The target is a polymerase nucleotidyl transferase domain-containing protein from the FCB group of bacteria, and the sequence may be one domain of it: METREDILEFLRANRELFRKQFHIVKIGLFGSFARSEQTAQSDIDLIIELDAPDTDVYLLKNSFREFIASRFNRGVDLAREKYLRPYARDVILKEAIFV
The binder is an antibody Fv, a heavy-chain and a light-chain variable domain, and the starting design reads: VH: QVQLVQSGAELKKPGSSVKVSCKASGYTFTDYLMNWVKQAPGQGLEWIGRIFPNDGYTHYNQDFKDKATLTVDKSTNTAYMELSSLRSEDTAVYYCARALILDPGDWGQGTLVTVSS VL: DIQMTQSPSTLSASVGDRVTITCKASENIDKSLSWYQQKPGKAPKLLIYGASKLQTGVPSRFSGSGSGTDFTLTISSLQPDDFATYYCGQGKSLPWTFGQGTKVEVK

Folding the sequences together gives this model.
Amino acid sequence: METREDILEFLRANRELFRKQFHIVKIGLFGSFARSEQTAQSDIDLIIELDAPDTDVYLLKNSFREFIASRFNRGVDLAREKYLRPYARDVILKEAIFV
Amino acid sequence: QVQLVQSGAELKKPGSSVKVSCKASGYTFTDYLMNWVKQAPGQGLEWIGRIFPNDGYTHYNQDFKDKATLTVDKSTNTAYMELSSLRSEDTAVYYCARALILDPGDWGQGTLVTVSS
Amino acid sequence: DIQMTQSPSTLSASVGDRVTITCKASENIDKSLSWYQQKPGKAPKLLIYGASKLQTGVPSRFSGSGSGTDFTLTISSLQPDDFATYYCGQGKSLPWTFGQGTKVEVK
């Protein structure tokens, strides 16, 4: 079973891929993996910032979700900080680990 | 200029294997995934799998999991596909294709593999 | 697996014609659709990605539209260079899958 550190190490190692292929300029881990409370069925929860035209964002997010999901064989939830509701923002940002 | 130059045509007997190469230039090889695609004579396109050159991680179409093996050599910017236990239905043109995001974008010229007795 | 169905299979047209090719996905793929052009003996060439985004260097007479399950490639005024086979391909979920192709041939 993957750990928080397994996910973080993968994210750190692939920052150039994320920036070049997916236009991701900021990425962090939150949720059960960040708290080390994950189960075999837990989704990977990621918070991201994209530097791309709004018309490209949906395609880039879906492609990135698929990339991570296929790599770890898990569901993936992507959040963007600027679209978070206030409650969710407070919870996520307090536990998020950015790489 | 992105270029993918594939190895030349192969004529093989049933039961043998073949290794097709795809040499990349004009971009940072380890920053983009590489796809492989089959096109049988007169047929459409069938995705074989993809490899991430940075760490060698692969994902295969289930139909090709026991047929194809994808590898890379980062020192030569070359992707490889090996086909094993060749049969006549493996006769096709095989393409490497650099991912646009994840799916095929820039294509090599193709490698014809012919399997005949 | 997501099945991609193109229509028509073959299309006869003349230079200057407006050509429309359709592609239907067996399930929602949002805008994760690409269009490719292939000439005999050549590799496919990416024309359009993200359903409607024109790849660099592709003439503006090519356009794509659609979202969800129904997609269209349009050539506004067919040129001699456009006689080819066209494929759609989905990039939403693995395995990547392609339509069977549409051959655009001279009338």
């Amino acid at each position: 079973m993957e750990t928080r550190e397994d996910i973080l190490e993968f994210l750190r190692a692939n920052r150039e891929l994320f920036r070049k292929q997916f236009h991701i300029v900021k990425i962090g881990l939150f949720g059960s993996f960040a708290r080390s409370e994950q189960t075999a069925q837990s989704d990977i929860d990621l918070i991201i910032e994209l530097d791309a035209p709004d018309t490209d964002v949906y395609l880039l997010k879906n492609s990135f979700r698929e990339f991570i999901a296929s790599r770890f064989n898990r569901g993936v939830d992507l959040a963007r900080e600027k679209y978070l509701r206030p409650y969710a923002r407070d919870v996520i940002l307090k536990e998020a680990i950015f790489v | 200029q992105v270029q993918l130059v594939q190895s030349g045509a192969e004529l093989k007997k049933p039961g043998s294997s073949v290794k097709v190469s795809c040499k990349a230039s004009g971009y940072t090889f380890t920053d983009y995934l590489m796809n492989w695609v089959k096109q049988a004579p007169g047929q459409g396109l069938e995705w074989i799998g993809r490899i991430f050159p940075n760490d060698g991680y692969t994902h295969y179409n289930q139909d090709f999991k026991d047929k194809a093996t994808l590898t890379v050599d980062k020192s030569t910017n070359t992707a490889y596909m090996e086909l094993s236990s060749l049969r006549s239905e493996d006769t096709a043109v095989y393409y490497c294709a650099r991912a646009l995001i994840l799916d095929p974008g820039d294509w090599g010229q193709g490698t014809l593999v012919t399997v005949s007795s | 697996d997501i099945q991609m169905t193109q229509s028509p299979s073959t299309l006869s047209a003349s230079v200057g014609d407006r050509v429309t090719i359709t592609c239907k996905a067996s399930e929602n793929i949002d805008k994760s659709l690409s269009w490719y052009q292939q000439k005999p003996g050549k590799a496919p060439k990416l024309l359009i990605y993200g359903a409607s985004k024109l790849q660099t260097g592709v003439p503006s007479r090519f356009s794509g539209s659609g979202s969800g399950t129904d997609f269209t490639l349009t050539i506004s005024s067919l040129q001699p260079d456009d006689f080819a086979t066209y494929y759609c391909g989905q990039g939403k979920s693995l395995p990547w899958t392609f339509g069977q192709g549409t051959k655009v041939e001279v009338k």

Residues are numbered sequentially along each chain shown, so the numbers may differ from standard antibody schemes. Every structure and every ranking here comes from computation; nothing has been tested at the bench.

The site is a helical surface of mixed character. Target Leu17, Phe22, Leu59 and Phe67 offer greasy contacts, while Lys20, Asp56, Glu66 and Arg71 bring charge, and Asn14, Gln21, Ser63 and Ser70 are polar. In the starting design the heavy chain covers most of it: Leu33, Phe52, Ile101 and Leu102 supply hydrophobic packing, Arg50 hydrogen-bonds to Ser70, and Asp55 forms a salt bridge with Arg71. The light chain works at the edge, where Lys53 pairs with Asp56, Asp30 meets Tyr58, and Trp96 lies against Glu66. Each step below changes the working design, the best one found up to that point.

The first step is heavy-chain Tyr57→Gln, in CDR-H2. Predicted affinity decreases sharply, and the starting design remains the working design. Tyr57 rests on target Arg71 and its side chain hydrogen-bonds to that residue's backbone. With Gln57 the model finds no reliable placement for the binder. Gln is polar but has no aromatic ring, so the likely loss is the flat surface that covers Arg71.

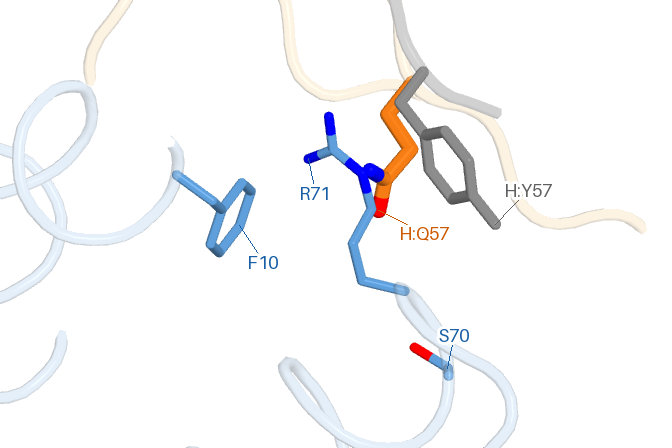
Heavy-chain Tyr57→Gln, with the old side chain in gray, the new one in orange and target residues Phe10, Ser70 and Arg71 in blue. Here and below, any dashes link polar atoms that lie close in one sampled model; only those that persist from model to model count as bonds in the text.

The next step is heavy-chain Leu33→Trp, in CDR-H1. The variant is a far poorer predicted binder, so the working design stays as it is. Leu33 packs against target Phe67. Trp is also hydrophobic but much bulkier, and the predicted complex loses its definition. A plausible reading is that the space here suits a medium-sized side chain.

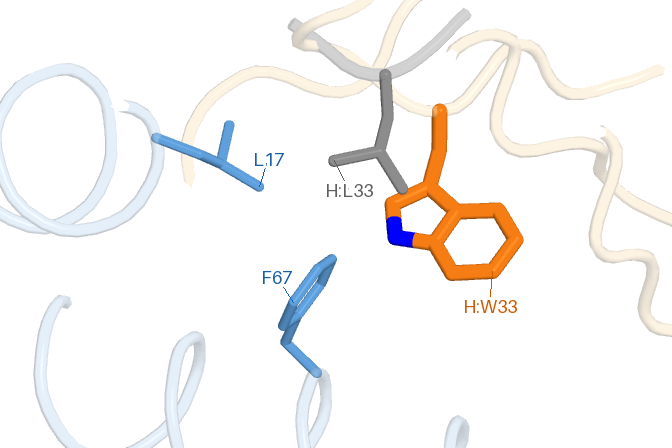
Heavy-chain Leu33→Trp, shown with target residues Leu17 and Phe67.

Now the light chain: Trp96→Tyr, in CDR-L3. This variant is predicted to bind better and becomes the working design. Trp96 only packs against target Glu66, whereas Tyr96 hydrogen-bonds to it. Tyr keeps an aromatic ring and adds a hydroxyl, which probably suits a charged neighbor better than a mostly greasy surface does.

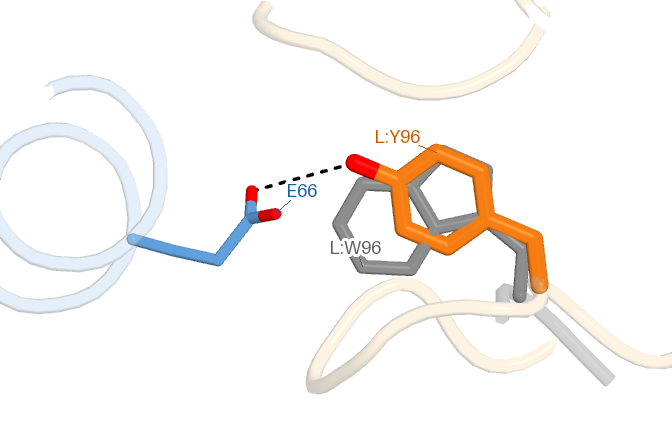
Light-chain Trp96→Tyr, shown with target residue Glu66.

Heavy-chain Arg50→Lys, in CDR-H2, comes next. It is predicted to bind far worse, and the design with light-chain Tyr96 is kept. In that design Arg50 does two jobs, a salt bridge with target Glu66 and a hydrogen bond to target Ser70. Lys50 has the same charge, yet the interface is no longer confidently predicted. Arg can form more hydrogen bonds than Lys, which may be what this spot uses.

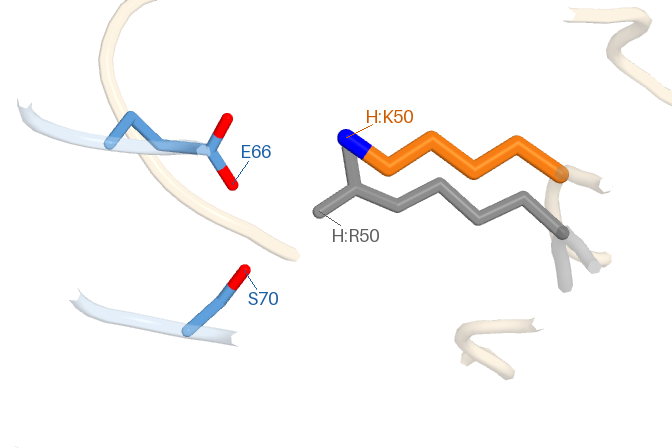
Heavy-chain Arg50→Lys, shown with target residues Glu66 and Ser70.

This step makes two heavy-chain changes at once: Tyr57→Phe in CDR-H2 and Ala99→Ser in CDR-H3. Predicted affinity increases, and the pair is carried forward. Phe57 still packs on target Arg71 but gives up the hydrogen bond to its backbone, so that bond seems dispensable while the ring is present. Ala99 sits at the margin of target Gln21, and Ser99 makes no steady contact. Around them, heavy-chain Phe52 gains packing on Phe67 and Asp31 on Leu17, while Asn54 loses a hydrogen bond to Asn14. Because the changes arrive together, neither can be given the credit.

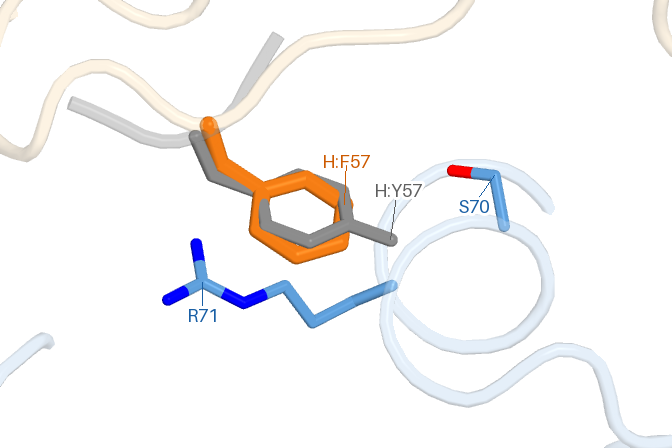
Heavy-chain Tyr57→Phe, shown with target residues Ser70 and Arg71.

Another double change in CDR-H2 follows: heavy-chain Arg50→Phe with Phe57→Asn. The predicted affinity drops steeply, and the working design is unchanged. Phe50 trades the links to target Glu66 and Ser70 for packing on Phe67. Asn57 leaves Arg71 and hydrogen-bonds to Asn14 instead, and the whole binder shifts on the surface. Losing a positive charge and an aromatic ring together may explain the result, but the step cannot say which matters more.

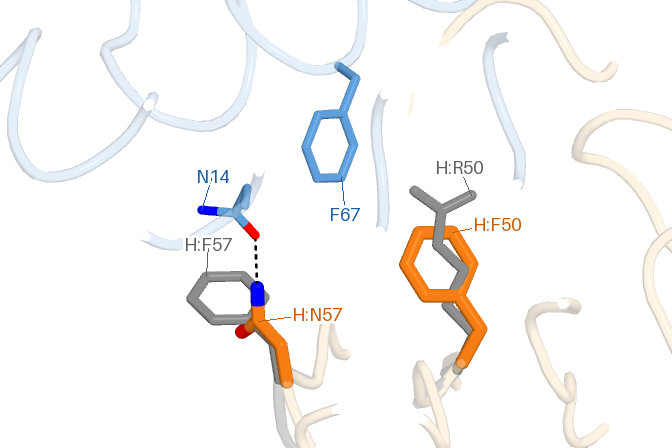
Heavy-chain Arg50→Phe and Phe57→Asn, shown with target residues Asn14 and Phe67.

Heavy-chain Arg50→Lys returns, now on the improved background. Again it is a far poorer predicted binder and is not adopted. This time the placement is clear enough to read: Lys50 keeps the salt bridge with target Glu66 but loses the hydrogen bond to Ser70. Light-chain Lys92 also comes near target Arg65, a pairing of like charges. Positive charge alone, it appears, does not replace Arg50.

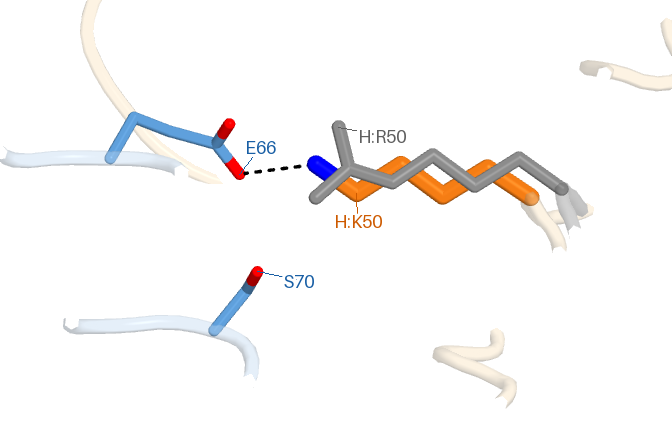
Heavy-chain Arg50→Lys on the updated design, shown with target residues Glu66 and Ser70.

Attention moves to heavy-chain Asp55→Ser, also in CDR-H2. The prediction is much worse, and the working design stands. Asp55 forms a salt bridge with target Arg71. Ser is small and uncharged, so it cannot form one, and no dependable arrangement is predicted in its place.

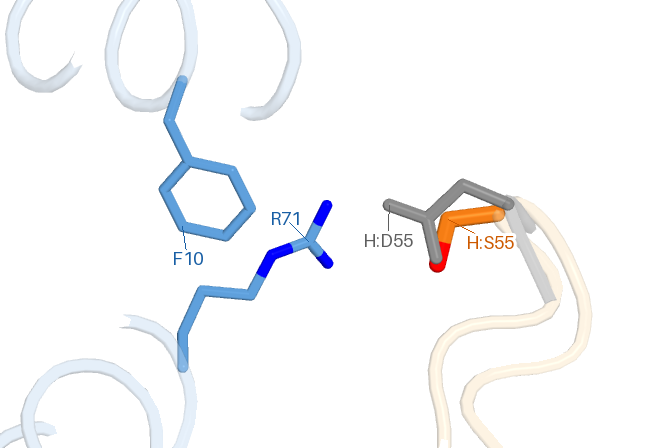
Heavy-chain Asp55→Ser, shown with target residues Phe10 and Arg71.

The same position then takes a closer mimic, heavy-chain Asp55→Asn. It too is predicted to bind far worse, and it is set aside. Asn nearly matches Asp in size but has no charge. Asn55 hydrogen-bonds to target Asn14 rather than pairing with Arg71, and heavy-chain Phe52 loses its packing on Phe67. With Ser and Asn both faring badly, the negative charge looks like the feature that counts.

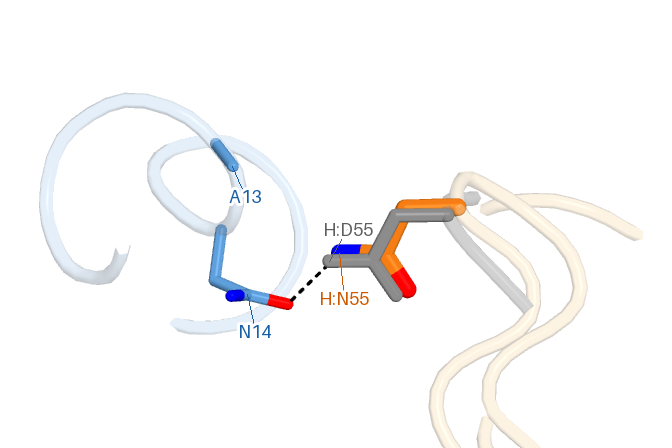
Heavy-chain Asp55→Asn, shown with target residues Ala13 and Asn14.

Heavy-chain Arg50→Tyr tests an aromatic side chain at position 50. It is a poorer predicted binder, though the drop is less severe than with Lys, and the working design is retained. Tyr50 gives up the salt bridge with target Glu66 and the hydrogen bond to Ser70, and makes only marginal contact with Phe67 and Ser70. A neutral ring evidently does not make up for those polar links. Why Tyr ranks less badly than Lys is not clear from the contacts.

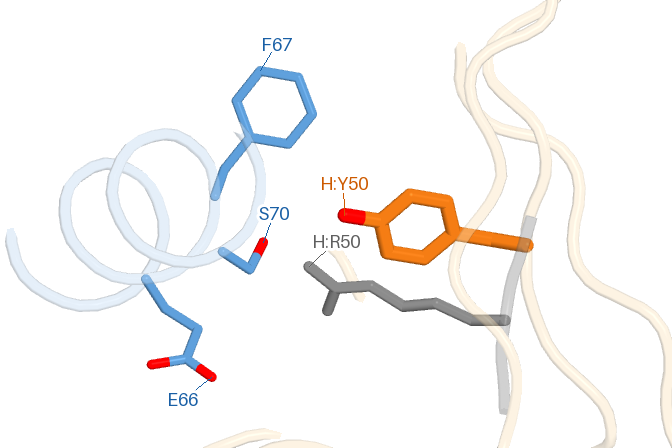
Heavy-chain Arg50→Tyr, shown with target residues Glu66, Phe67 and Ser70.

In the light chain, Leu94→Tyr alters CDR-L3. Predicted affinity falls a long way, and Leu94 is kept. Leu94 has only slight contact with target Glu66 and Ser70, while Tyr94 packs on both. That local gain comes with losses on the heavy chain: Leu33 no longer packs on Phe67, and His59 loses both its packing on Ser70 and its hydrogen bond to that residue's backbone. The larger side chain may be crowding its neighbors.

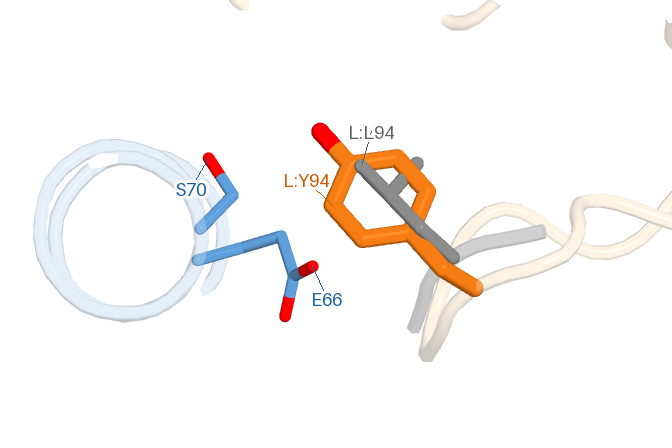
Light-chain Leu94→Tyr, shown with target residues Glu66 and Ser70.

Heavy-chain Leu33→Ile is a subtle change of shape, since the two side chains have the same number of atoms. The variant is predicted to bind worse, and Leu33 stays. Ile33 still packs on target Phe67 and even gains a backbone hydrogen bond to Gln21. Nearby, however, Tyr32 loses its hydrogen bond to Gln21 and Leu100 its packing there. Ile branches closer to the backbone than Leu, which may fit less well.

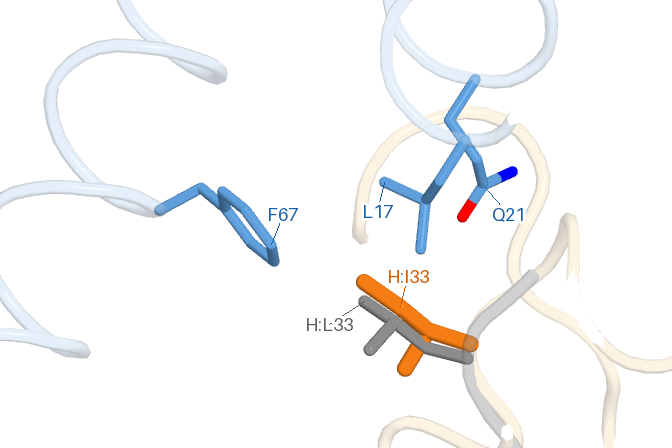
Heavy-chain Leu33→Ile, shown with target residues Leu17, Gln21 and Phe67.

Heavy-chain Phe57→Leu asks whether any hydrophobic side chain will do at position 57. Predicted affinity decreases greatly, and Phe57 is retained. Leu57 still packs on target Arg71, but heavy-chain Leu33 loses its contact with Phe67. Since Leu is hydrophobic yet not aromatic, the ring itself seems to matter.

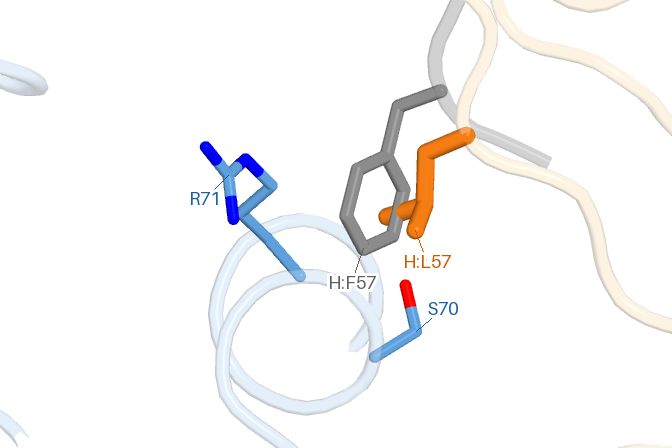
Heavy-chain Phe57→Leu, shown with target residues Ser70 and Arg71.

Two changes come together here, heavy-chain Phe57→Lys and light-chain Leu94→Phe. The pair is a far poorer predicted binder, and neither change is adopted. Neither new side chain has a trustworthy placement. Lys57 would bring positive charge toward target Arg71, a likely source of repulsion, but the share due to Phe94 cannot be separated.

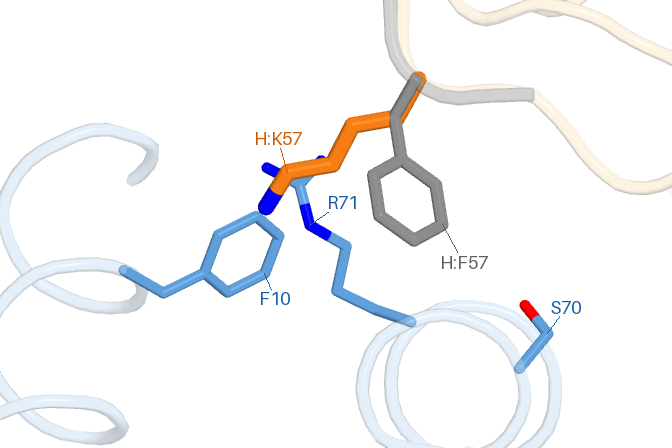
Heavy-chain Phe57→Lys, shown with target residues Phe10, Ser70 and Arg71.

Heavy-chain Phe52→Ile, in CDR-H2, swaps a ring for a smaller branched side chain. It is predicted to bind better and becomes the working design. Phe52 packs on target Leu17 and Phe67; Ile52 keeps Phe67 and exchanges Leu17 for Phe10. A compact hydrophobic group may simply fit better between the two phenylalanines. Asp31 moves near Glu16, an unfavorable like charge, but also packs on Lys20. Similar shifts accompany the poorer Tyr50 and Ile33 variants, so they do not explain the gain.

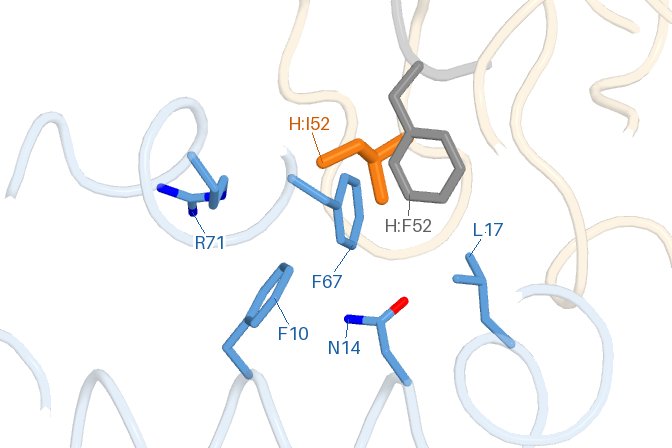
Heavy-chain Phe52→Ile, shown with target residues Phe10, Asn14, Leu17, Phe67 and Arg71.

This last working design is the best overall, and it is predicted to bind far better than the starting design. It carries light-chain Tyr96 and heavy-chain Phe57, Ser99 and Ile52: VH: QVQLVQSGAELKKPGSSVKVSCKASGYTFTDYLMNWVKQAPGQGLEWIGRIIPNDGFTHYNQDFKDKATLTVDKSTNTAYMELSSLRSEDTAVYYCARSLILDPGDWGQGTLVTVSS VL: DIQMTQSPSTLSASVGDRVTITCKASENIDKSLSWYQQKPGKAPKLLIYGASKLQTGVPSRFSGSGSGTDFTLTISSLQPDDFATYYCGQGKSLPYTFGQGTKVEVK

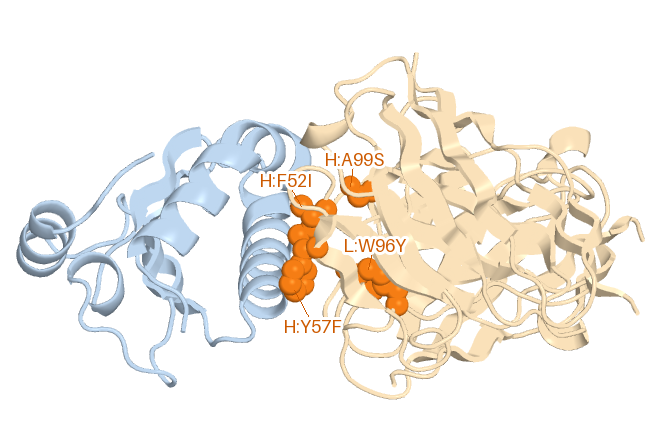
The whole final complex, with the target in pale blue, the binder in pale orange and the side chains that differ from the start as orange spheres.

In the final model Ser99 hydrogen-bonds to target Gln21, a contact absent when it was introduced. Tyr96 and Arg50 no longer show clear contacts with Glu66, so those earlier explanations deserve caution.

What does this target want from a binder? The predictions favor a heavy-chain CDR-H2 that meets Arg71 in two ways: a negative charge at position 55, where Ser and Asn both fare far worse, and an aromatic ring at position 57, where Gln and Leu do. Asn and Lys at 57 also fare badly, though only alongside other changes. Position 50 favors Arg, whose hydrogen bond to Ser70 persists in the final model; Lys and Tyr are both poorer, and Phe was tried only in a pair. Hydrophobic side chains of the right size suit the surface around Phe67: Leu at heavy-chain 33 over Trp or Ile, and Ile at 52 over Phe. In the light chain, Tyr is favored over Trp at 96, while Tyr at 94 is best avoided and Phe there remains unresolved. Heavy-chain Ile101 and Leu102, packing around Phe22, and light-chain Lys53, paired with Asp56, look like useful anchors, but no step varies them. The broader lesson is that a new contact is not enough: Tyr94 and Asn55 each gain one, yet both are predicted to weaken the interface as a whole.